The target was an NAD-binding protein from an Actinomycetes bacterium: MVHMGDLGSGLIAKLARNVVQYGSWLAAFEGQRIAEAAGIELSKLAAVIRASDAKIGGASTLMFRPTVAPMGPDDHEGLVGAMRAAAELAQKDLATALQTAAQLGLELPGALVTQKYCDSIFGVGEVL

The starting binder was an antibody Fv, numbered here sequentially along each chain: VH: EVQLQQSGAELVKAGASVKLSCPASGLTDTFNILHWVKQRPEQGLEWIGRIILKTGDTKFDPKFQGKATITADTSSNTAYLQLSSLTSEDTAVYYCARLILNDENYWGQGTTLTVSS VL: DIQMTQSSSSFSVSLGDRVTITCKATEDIYNVLAWYQQKPGSAPRLLISGGKYLQTGVPSRFSGSGSGKDYTLSITSLQTEDVATYYCQQASPRGFTFGGGTKLEIK

Computed backbone of the complex, before any changes:
Amino acid sequence: MVHMGDLGSGLIAKLARNVVQYGSWLAAFEGQRIAEAAGIELSKLAAVIRASDAKIGGASTLMFRPTVAPMGPDDHEGLVGAMRAAAELAQKDLATALQTAAQLGLELPGALVTQKYCDSIFGVGEVL
Amino acid sequence: EVQLQQSGAELVKAGASVKLSCPASGLTDTFNILHWVKQRPEQGLEWIGRIILKTGDTKFDPKFQGKATITADTSSNTAYLQLSSLTSEDTAVYYCARLILNDENYWGQGTTLTVSS
Amino acid sequence: DIQMTQSSSSFSVSLGDRVTITCKATEDIYNVLAWYQQKPGSAPRLLISGGKYLQTGVPSRFSGSGSGKDYTLSITSLQTEDVATYYCQQASPRGFTFGGGTKLEIK
Repeated sequence: MVHMGDLGSGLIAKLARNVVQYGSWLAAFEGQRIAEAAGIELSKLAAVIRASDAKIGGASTLMFRPTVAPMGPDDHEGLVGAMRAAAELAQKDLATALQTAAQLGLELPGALVTQKYCDSIFGVGEVL
Repeated sequence: EVQLQQSGAELVKAGASVKLSCPASGLTDTFNILHWVKQRPEQGLEWIGRIILKTGDTKFDPKFQGKATITADTSSNTAYLQLSSLTSEDTAVYYCARLILNDENYWGQGTTLTVSS
Repeated sequence: DIQMTQSSSSFSVSLGDRVTITCKATEDIYNVLAWYQQKPGSAPRLLISGGKYLQTGVPSRFSGSGSGKDYTLSITSLQTEDVATYYCQQASPRGFTFGGGTKLEIK
């Protein structure tokens, strides 16, 4: 258990964790909607996701910076370049997924928000 | 290779109905969606609607609800567009298209419909 | 219903020009946007998907950009075979809307 200072800090950390957890479950739900509508067995999707999580980690994979503020000139250029490339790839993949969902008649509100804020998520966008 | 081989040109009187066909060949997967697109002479493209071949599920642009009906025959991978109560505004080329994913975007040659008085 | 507006219906252009065609949506479309080229007597051809991803076989002089509601197709160094009409298209669960088209004409 990480020490959080006063009582208010412990409660805030728990609320922050809950946002990550339930947000991740929305993403899983939307992924399953696509797979099911396309006739893909949900157990196969789950196996792919579990294998990926075991190798790479889940939502905490991008939680390695000391701040969520956008990177600037004082940040290592190699890291900035890698995050810009990752944001670009994510945006491309989400645009394709959203086009597929549109054809299936599926509303994916989590994917829409993620696509819109890809740069901010990877630390290469504007402050929200 | 995916090919959308649309039915031939139609000349039809105002007030009648017409049914255009779009048999698809070369489909390698079981999930297919076909779209219908209208283009009046020297005008832009108008999306009419689409059908999911596997389920028969349809969606339409509101402008074409009541005018257009889209159906499919899954055994032959054929989509159909039926237009009712034809008027001169329905004179157009009608395209059948597969509008999904990068290199999987395919268009039929178009079917010319002429509505005579 | 998402409407797509292409601000110009036609451009008079010269070979070698840099040409920019714009497309504006009535609401955010999240880069779920395609650009098509259509020549007289032919069906449209997909050039760009996802707002900026060039399709196989499309010359590199074509590029797409934009986000939110505002999107741009650019042609650097216009060639004879680029004379055509260009359409943007958005996709959403409620439908697929085309812009009105932009025709390139040689001066």

The site was mostly helical, running from target Glu88 to Lys116 with Ala38 alongside. The heavy chain gathered around target Gln103 and Leu104 at the end of one helix, while the light chain lay along that helix, the following loop and the next helix. All structures and binding outcomes here were computed predictions, with no affinity measurements behind them.

The first design combined heavy-chain R50K and I52P in CDR-H2. Arg50 had hydrogen-bonded to the backbone of target Gln103, and Ile52 had grazed target Leu104. The pair was predicted to diminish binding sharply, and no reliable binding mode emerged. The shorter lysine may have missed the backbone, or proline may have distorted the loop.

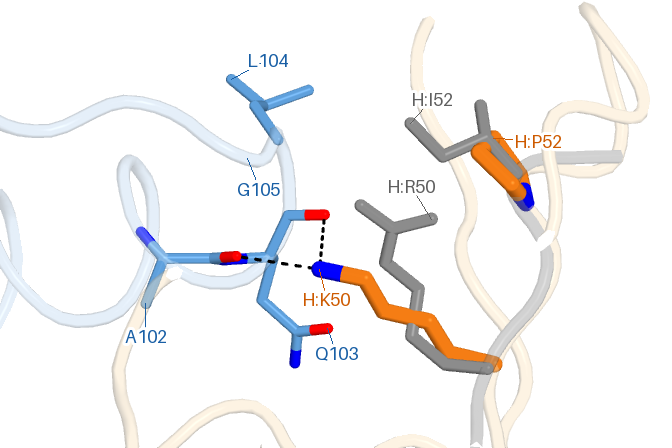
Heavy-chain R50K and I52P near target Gln103 and Leu104, with old side chains gray, new ones orange and target residues blue. The close-ups each come from a single predicted structure, whose polar contacts are dashed; some don't hold up in repeat predictions, and the text doesn't count them.

Heavy-chain F31Y added a hydroxyl to a CDR-H1 ring that had rested against target Ala38 and Leu104. This was predicted to diminish binding. The antibody could not be placed with confidence, but a polar group would plausibly be unwelcome in that nonpolar patch.

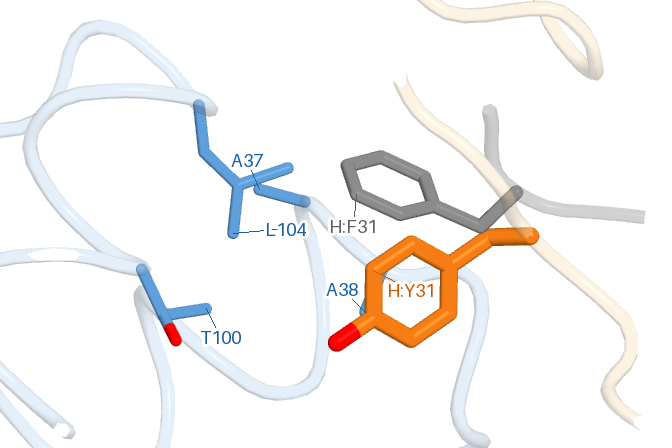
Heavy-chain F31Y beside target Ala37, Ala38 and Leu104.

Light-chain Y30H replaced a CDR-L1 tyrosine that lay against target Leu112 and Lys116 and hydrogen-bonded through its backbone to Gln115. Predicted binding was essentially unchanged, so the parent stayed. Histidine kept only the Leu112 contact, and light-chain Lys52 lost its salt bridge to target Glu88. Gains elsewhere may have compensated: heavy-chain Lys54 bonded to the backbone of target Gly39, and light-chain Tyr53 reached target Ala95.

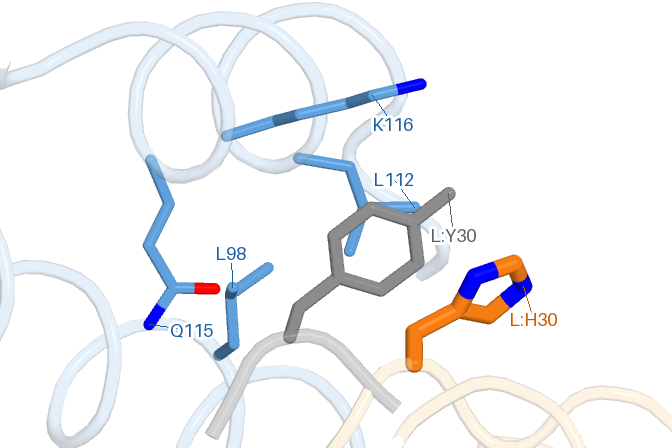
Light-chain Y30H with target Leu112, Gln115 and Lys116.

Next came heavy-chain I100L and L101Y in CDR-H3. Ile100 had packed against target Gln103, while Leu101 only brushed target Thr96, Gln99 and Thr100. Together they were predicted to boost binding, and this design became the parent. Leu100 made only light contact, but Tyr101 settled onto target Ala95, Thr96 and Gln99. The broad ring probably covered the helix better, although neither substitution was tested alone.

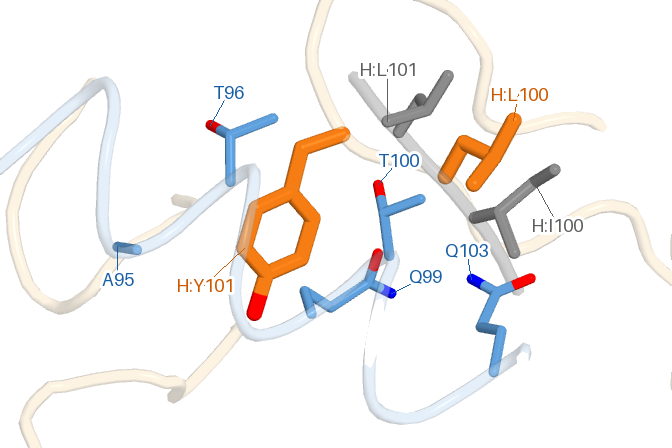
Heavy-chain I100L and L101Y with target Ala95, Thr96, Gln99 and Gln103.

Heavy-chain Y101F then removed the hydroxyl from that ring over target Ala95, Thr96 and Gln99. The prediction was diminished binding. Phenylalanine held only Gln99, suggesting that the hydroxyl helped extend or seat the ring along this partly polar surface.

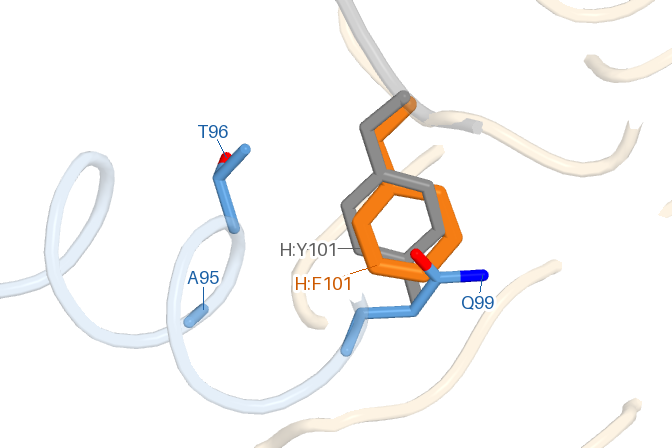
Heavy-chain Y101F beside target Ala95, Thr96 and Gln99.

Light-chain Y53D altered a CDR-L2 tyrosine that, in this parent, leaned on target Lys92 and hydrogen-bonded to the backbone of Glu88. Computed binding hardly moved, and the parent was retained. Aspartate still touched Lys92 but lacked the hydrogen bond, and heavy-chain Phe31 slipped off target Leu104. A negative charge near the lysine may have offset those losses.

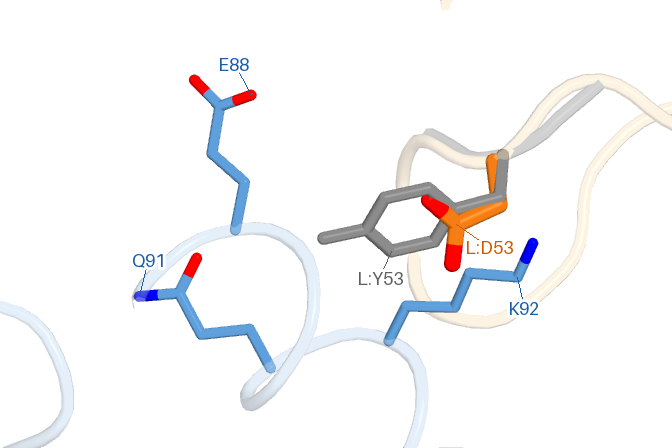
Light-chain Y53D near target Glu88, Gln91 and Lys92.

Another design paired heavy-chain N102T with light-chain V32N. Asn102 had scarcely reached target Thr96, whereas Val32 sat against target Leu98 and Gln99. The combination was predicted to diminish binding. Thr102 now met Thr96, and contacts formed elsewhere with target Gly39 and Ala95, but Asn32 lost Leu98 and light-chain Phe96 lost target Ala102. An amide facing leucine was a plausible cause, though its effect was not isolated.

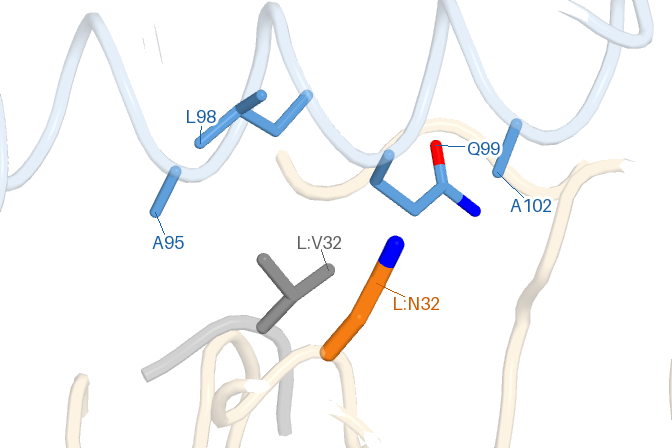
Light-chain V32N with target Leu98, Gln99 and Ala102.

Heavy-chain H35G and Y101I were tried with light-chain S92R. His35 had packed against and hydrogen-bonded to target Gln103, Tyr101 had covered target Ala95, Thr96 and Gln99, and Ser92 had skimmed target Ala102. Binding was predicted to diminish greatly, and the modelled complex was too uncertain to interpret. Losing the histidine bond, losing the tyrosine ring or crowding in an arginine could each have contributed.

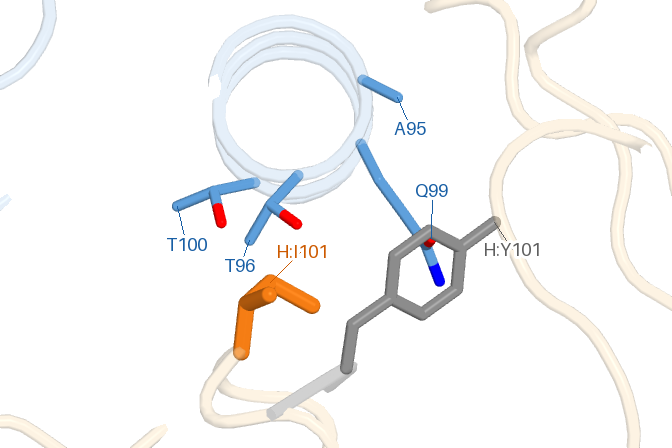
Heavy-chain Y101I near target Ala95, Thr96, Gln99 and Thr100.

Light-chain S92A took the hydroxyl from the same CDR-L3 serine at the edge of target Ala102. It was predicted to diminish binding. Alanine grazed target Leu112, light-chain Ala91 reached target Gln99, and light-chain Arg94 formed a salt bridge with target Glu107. However, light-chain Pro93 came away from target Ala102, Gly105 and Leu106, so the serine may have supported the loop shape that positioned this proline.

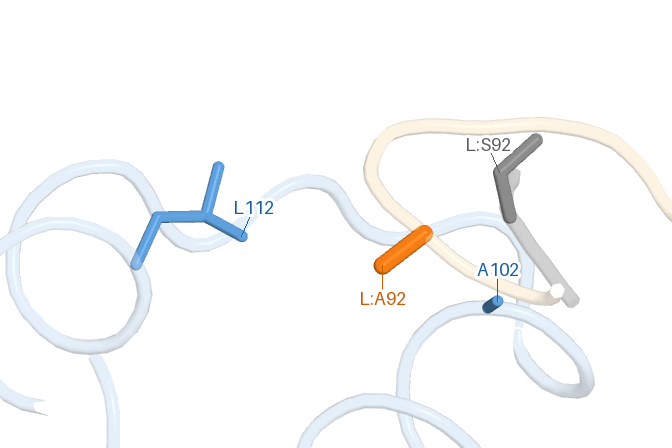
Light-chain S92A with target Ala102 and Leu112.

Light-chain Y53F returned to the tyrosine that touched target Lys92 and bonded to the Glu88 backbone. This substitution was predicted to boost binding and was carried forward. Phenylalanine packed against target Glu88, Gln91 and Lys92. Since aspartate had also given up the hydrogen bond without a net penalty, that bond was probably dispensable, and the freed ring could lie better along the aliphatic parts of those side chains.

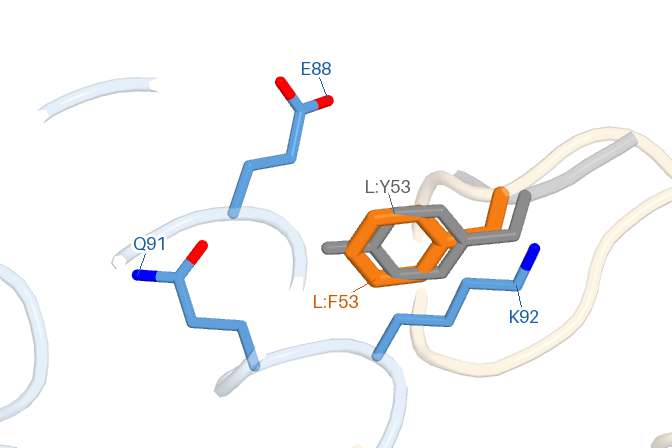
Light-chain Y53F beside target Glu88, Gln91 and Lys92.

Heavy-chain R50Y and Y101H changed both the arginine bonded to the target Gln103 backbone and the tyrosine spanning target Ala95, Thr96 and Gln99. Predicted binding diminished steeply. Tyr50 kept the backbone bond and packed against Gln103, but heavy-chain His35 lost its own bond to that glutamine, and His101 retained only Gln99. The new tyrosine may have disturbed the polar network while the smaller histidine left part of the helix uncovered.

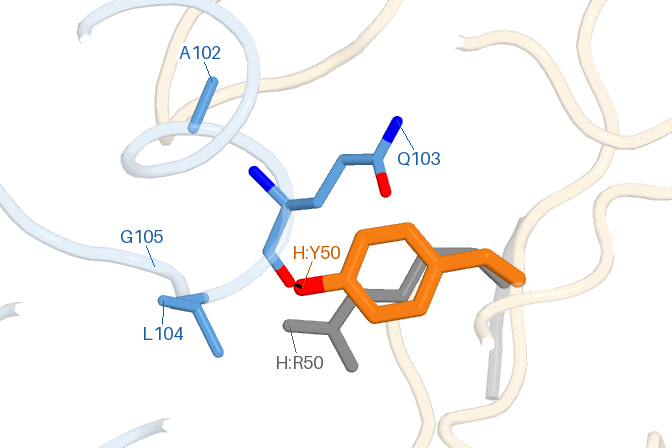
Heavy-chain R50Y near target Ala102, Gln103 and Leu104.

Light-chain G50L put a branched side chain on a CDR-L2 glycine that had just touched target Ala95. It was predicted to diminish binding severely, leaving no trustworthy pose. There was probably too little room beside the helix, or the loop needed glycine's backbone freedom.

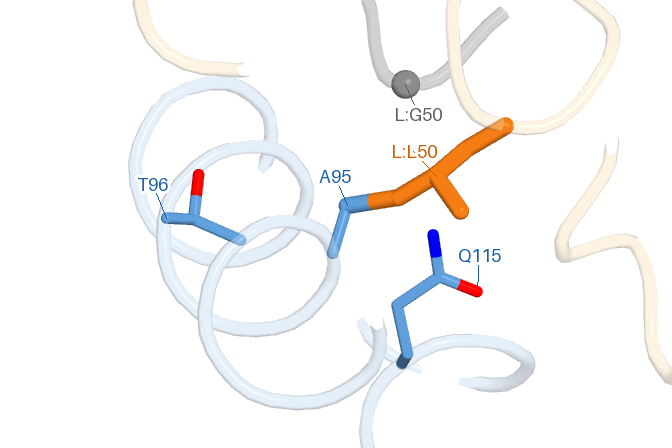
Light-chain G50L with target Ala95, Thr96 and Gln115.

Heavy-chain R50N and L100P were then combined with light-chain V32P. Arg50 had bonded to the target Gln103 backbone, Leu100 had brushed target Gln99, Thr100 and Gln103, and Val32 had rested on target Leu98 and Gln99. Here the prediction was greatly diminished binding, with no dependable contacts to inspect. Asparagine may have been too short, and either proline could have bent its loop out of register.

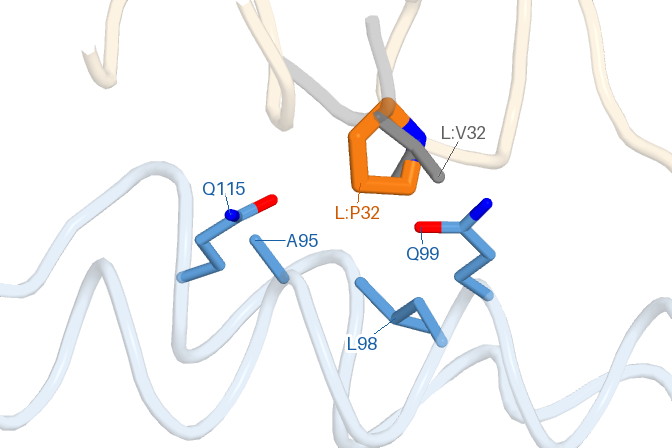
Light-chain V32P near target Ala95, Leu98 and Gln99.

Heavy-chain G56R changed a CDR-H2 glycine that had no persistent contact with the target. Predicted binding stayed about level, and the substitution was not kept. Although heavy-chain Phe31 lost target Ala38, the arginine itself found no stable partner and probably faced solvent.

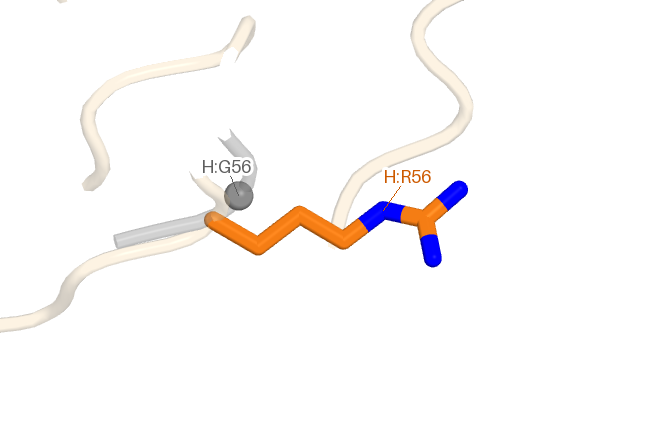
Heavy-chain G56R, with no target residue near enough to be drawn.

Heavy-chain N102S was combined with light-chain G51A and K52R. In the parent, Asn102 touched target Thr96, Gly51 had no regular target partner, and Lys52 hydrogen-bonded to target Gln91. The set was predicted to boost binding and was adopted. Arg52 formed a salt bridge with target Glu88, neither Ser102 nor Ala51 engaged the target consistently, and light-chain Tyr30 lost target Lys116. The charge pair was an attractive explanation, but the other substitutions could have helped through loop shape.

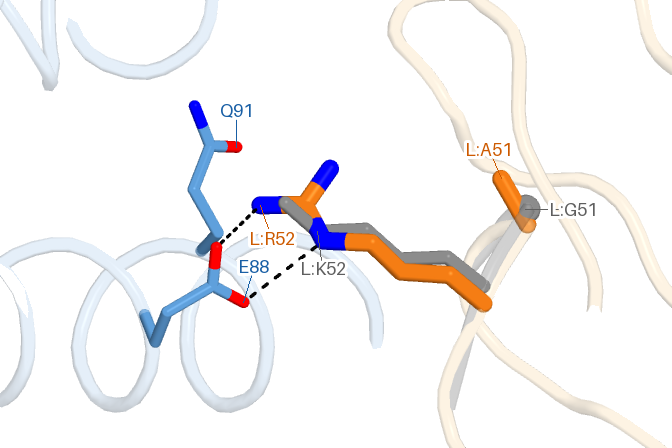
Light-chain K52R and G51A with target Glu88 and Gln91.

That design was the best overall and was predicted to bind far better than the start. It carried heavy-chain I100L, L101Y and N102S with light-chain G51A, K52R and Y53F: VH: EVQLQQSGAELVKAGASVKLSCPASGLTDTFNILHWVKQRPEQGLEWIGRIILKTGDTKFDPKFQGKATITADTSSNTAYLQLSSLTSEDTAVYYCARLLYSDENYWGQGTTLTVSS VL: DIQMTQSSSSFSVSLGDRVTITCKATEDIYNVLAWYQQKPGSAPRLLISGARFLQTGVPSRFSGSGSGKDYTLSITSLQTEDVATYYCQQASPRGFTFGGGTKLEIK

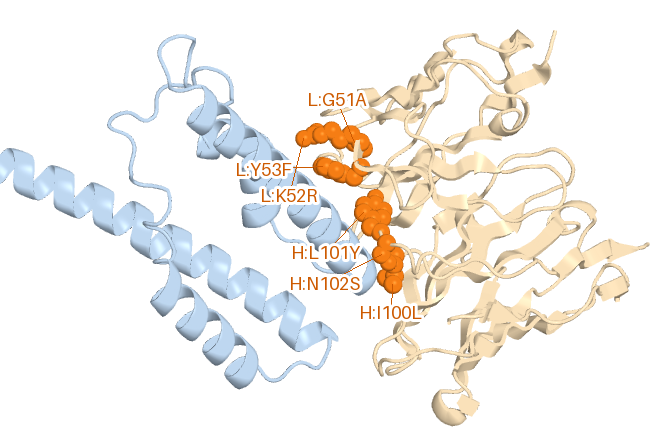
The whole final complex, with the target pale blue, the binder pale orange and side chains that differ from the start as orange spheres.

Taken together, the predictions favored a polar grip on target Gln103, supplied by heavy-chain His35, Arg50 and the Leu99 backbone. Around it they favored nonpolar packing: heavy-chain Phe31 on target Ala38 and Leu104, light-chain Val32 on target Leu98, and light-chain Pro93 and Phe96 around target Ala102, with light-chain Ser92 retained. Along the helix, the preferred residues were tyrosine at heavy-chain 101 and phenylalanine at light-chain 53, with less certain support for arginine at light-chain 52 opposite target Glu88. The predictions argued against bulk at light-chain 50 and a hydroxyl on heavy-chain Phe31. From combined substitutions only, they also disfavored new prolines in the binding loops, a polar residue at light-chain 32 and replacement of the side chains hydrogen-bonded to target Gln103.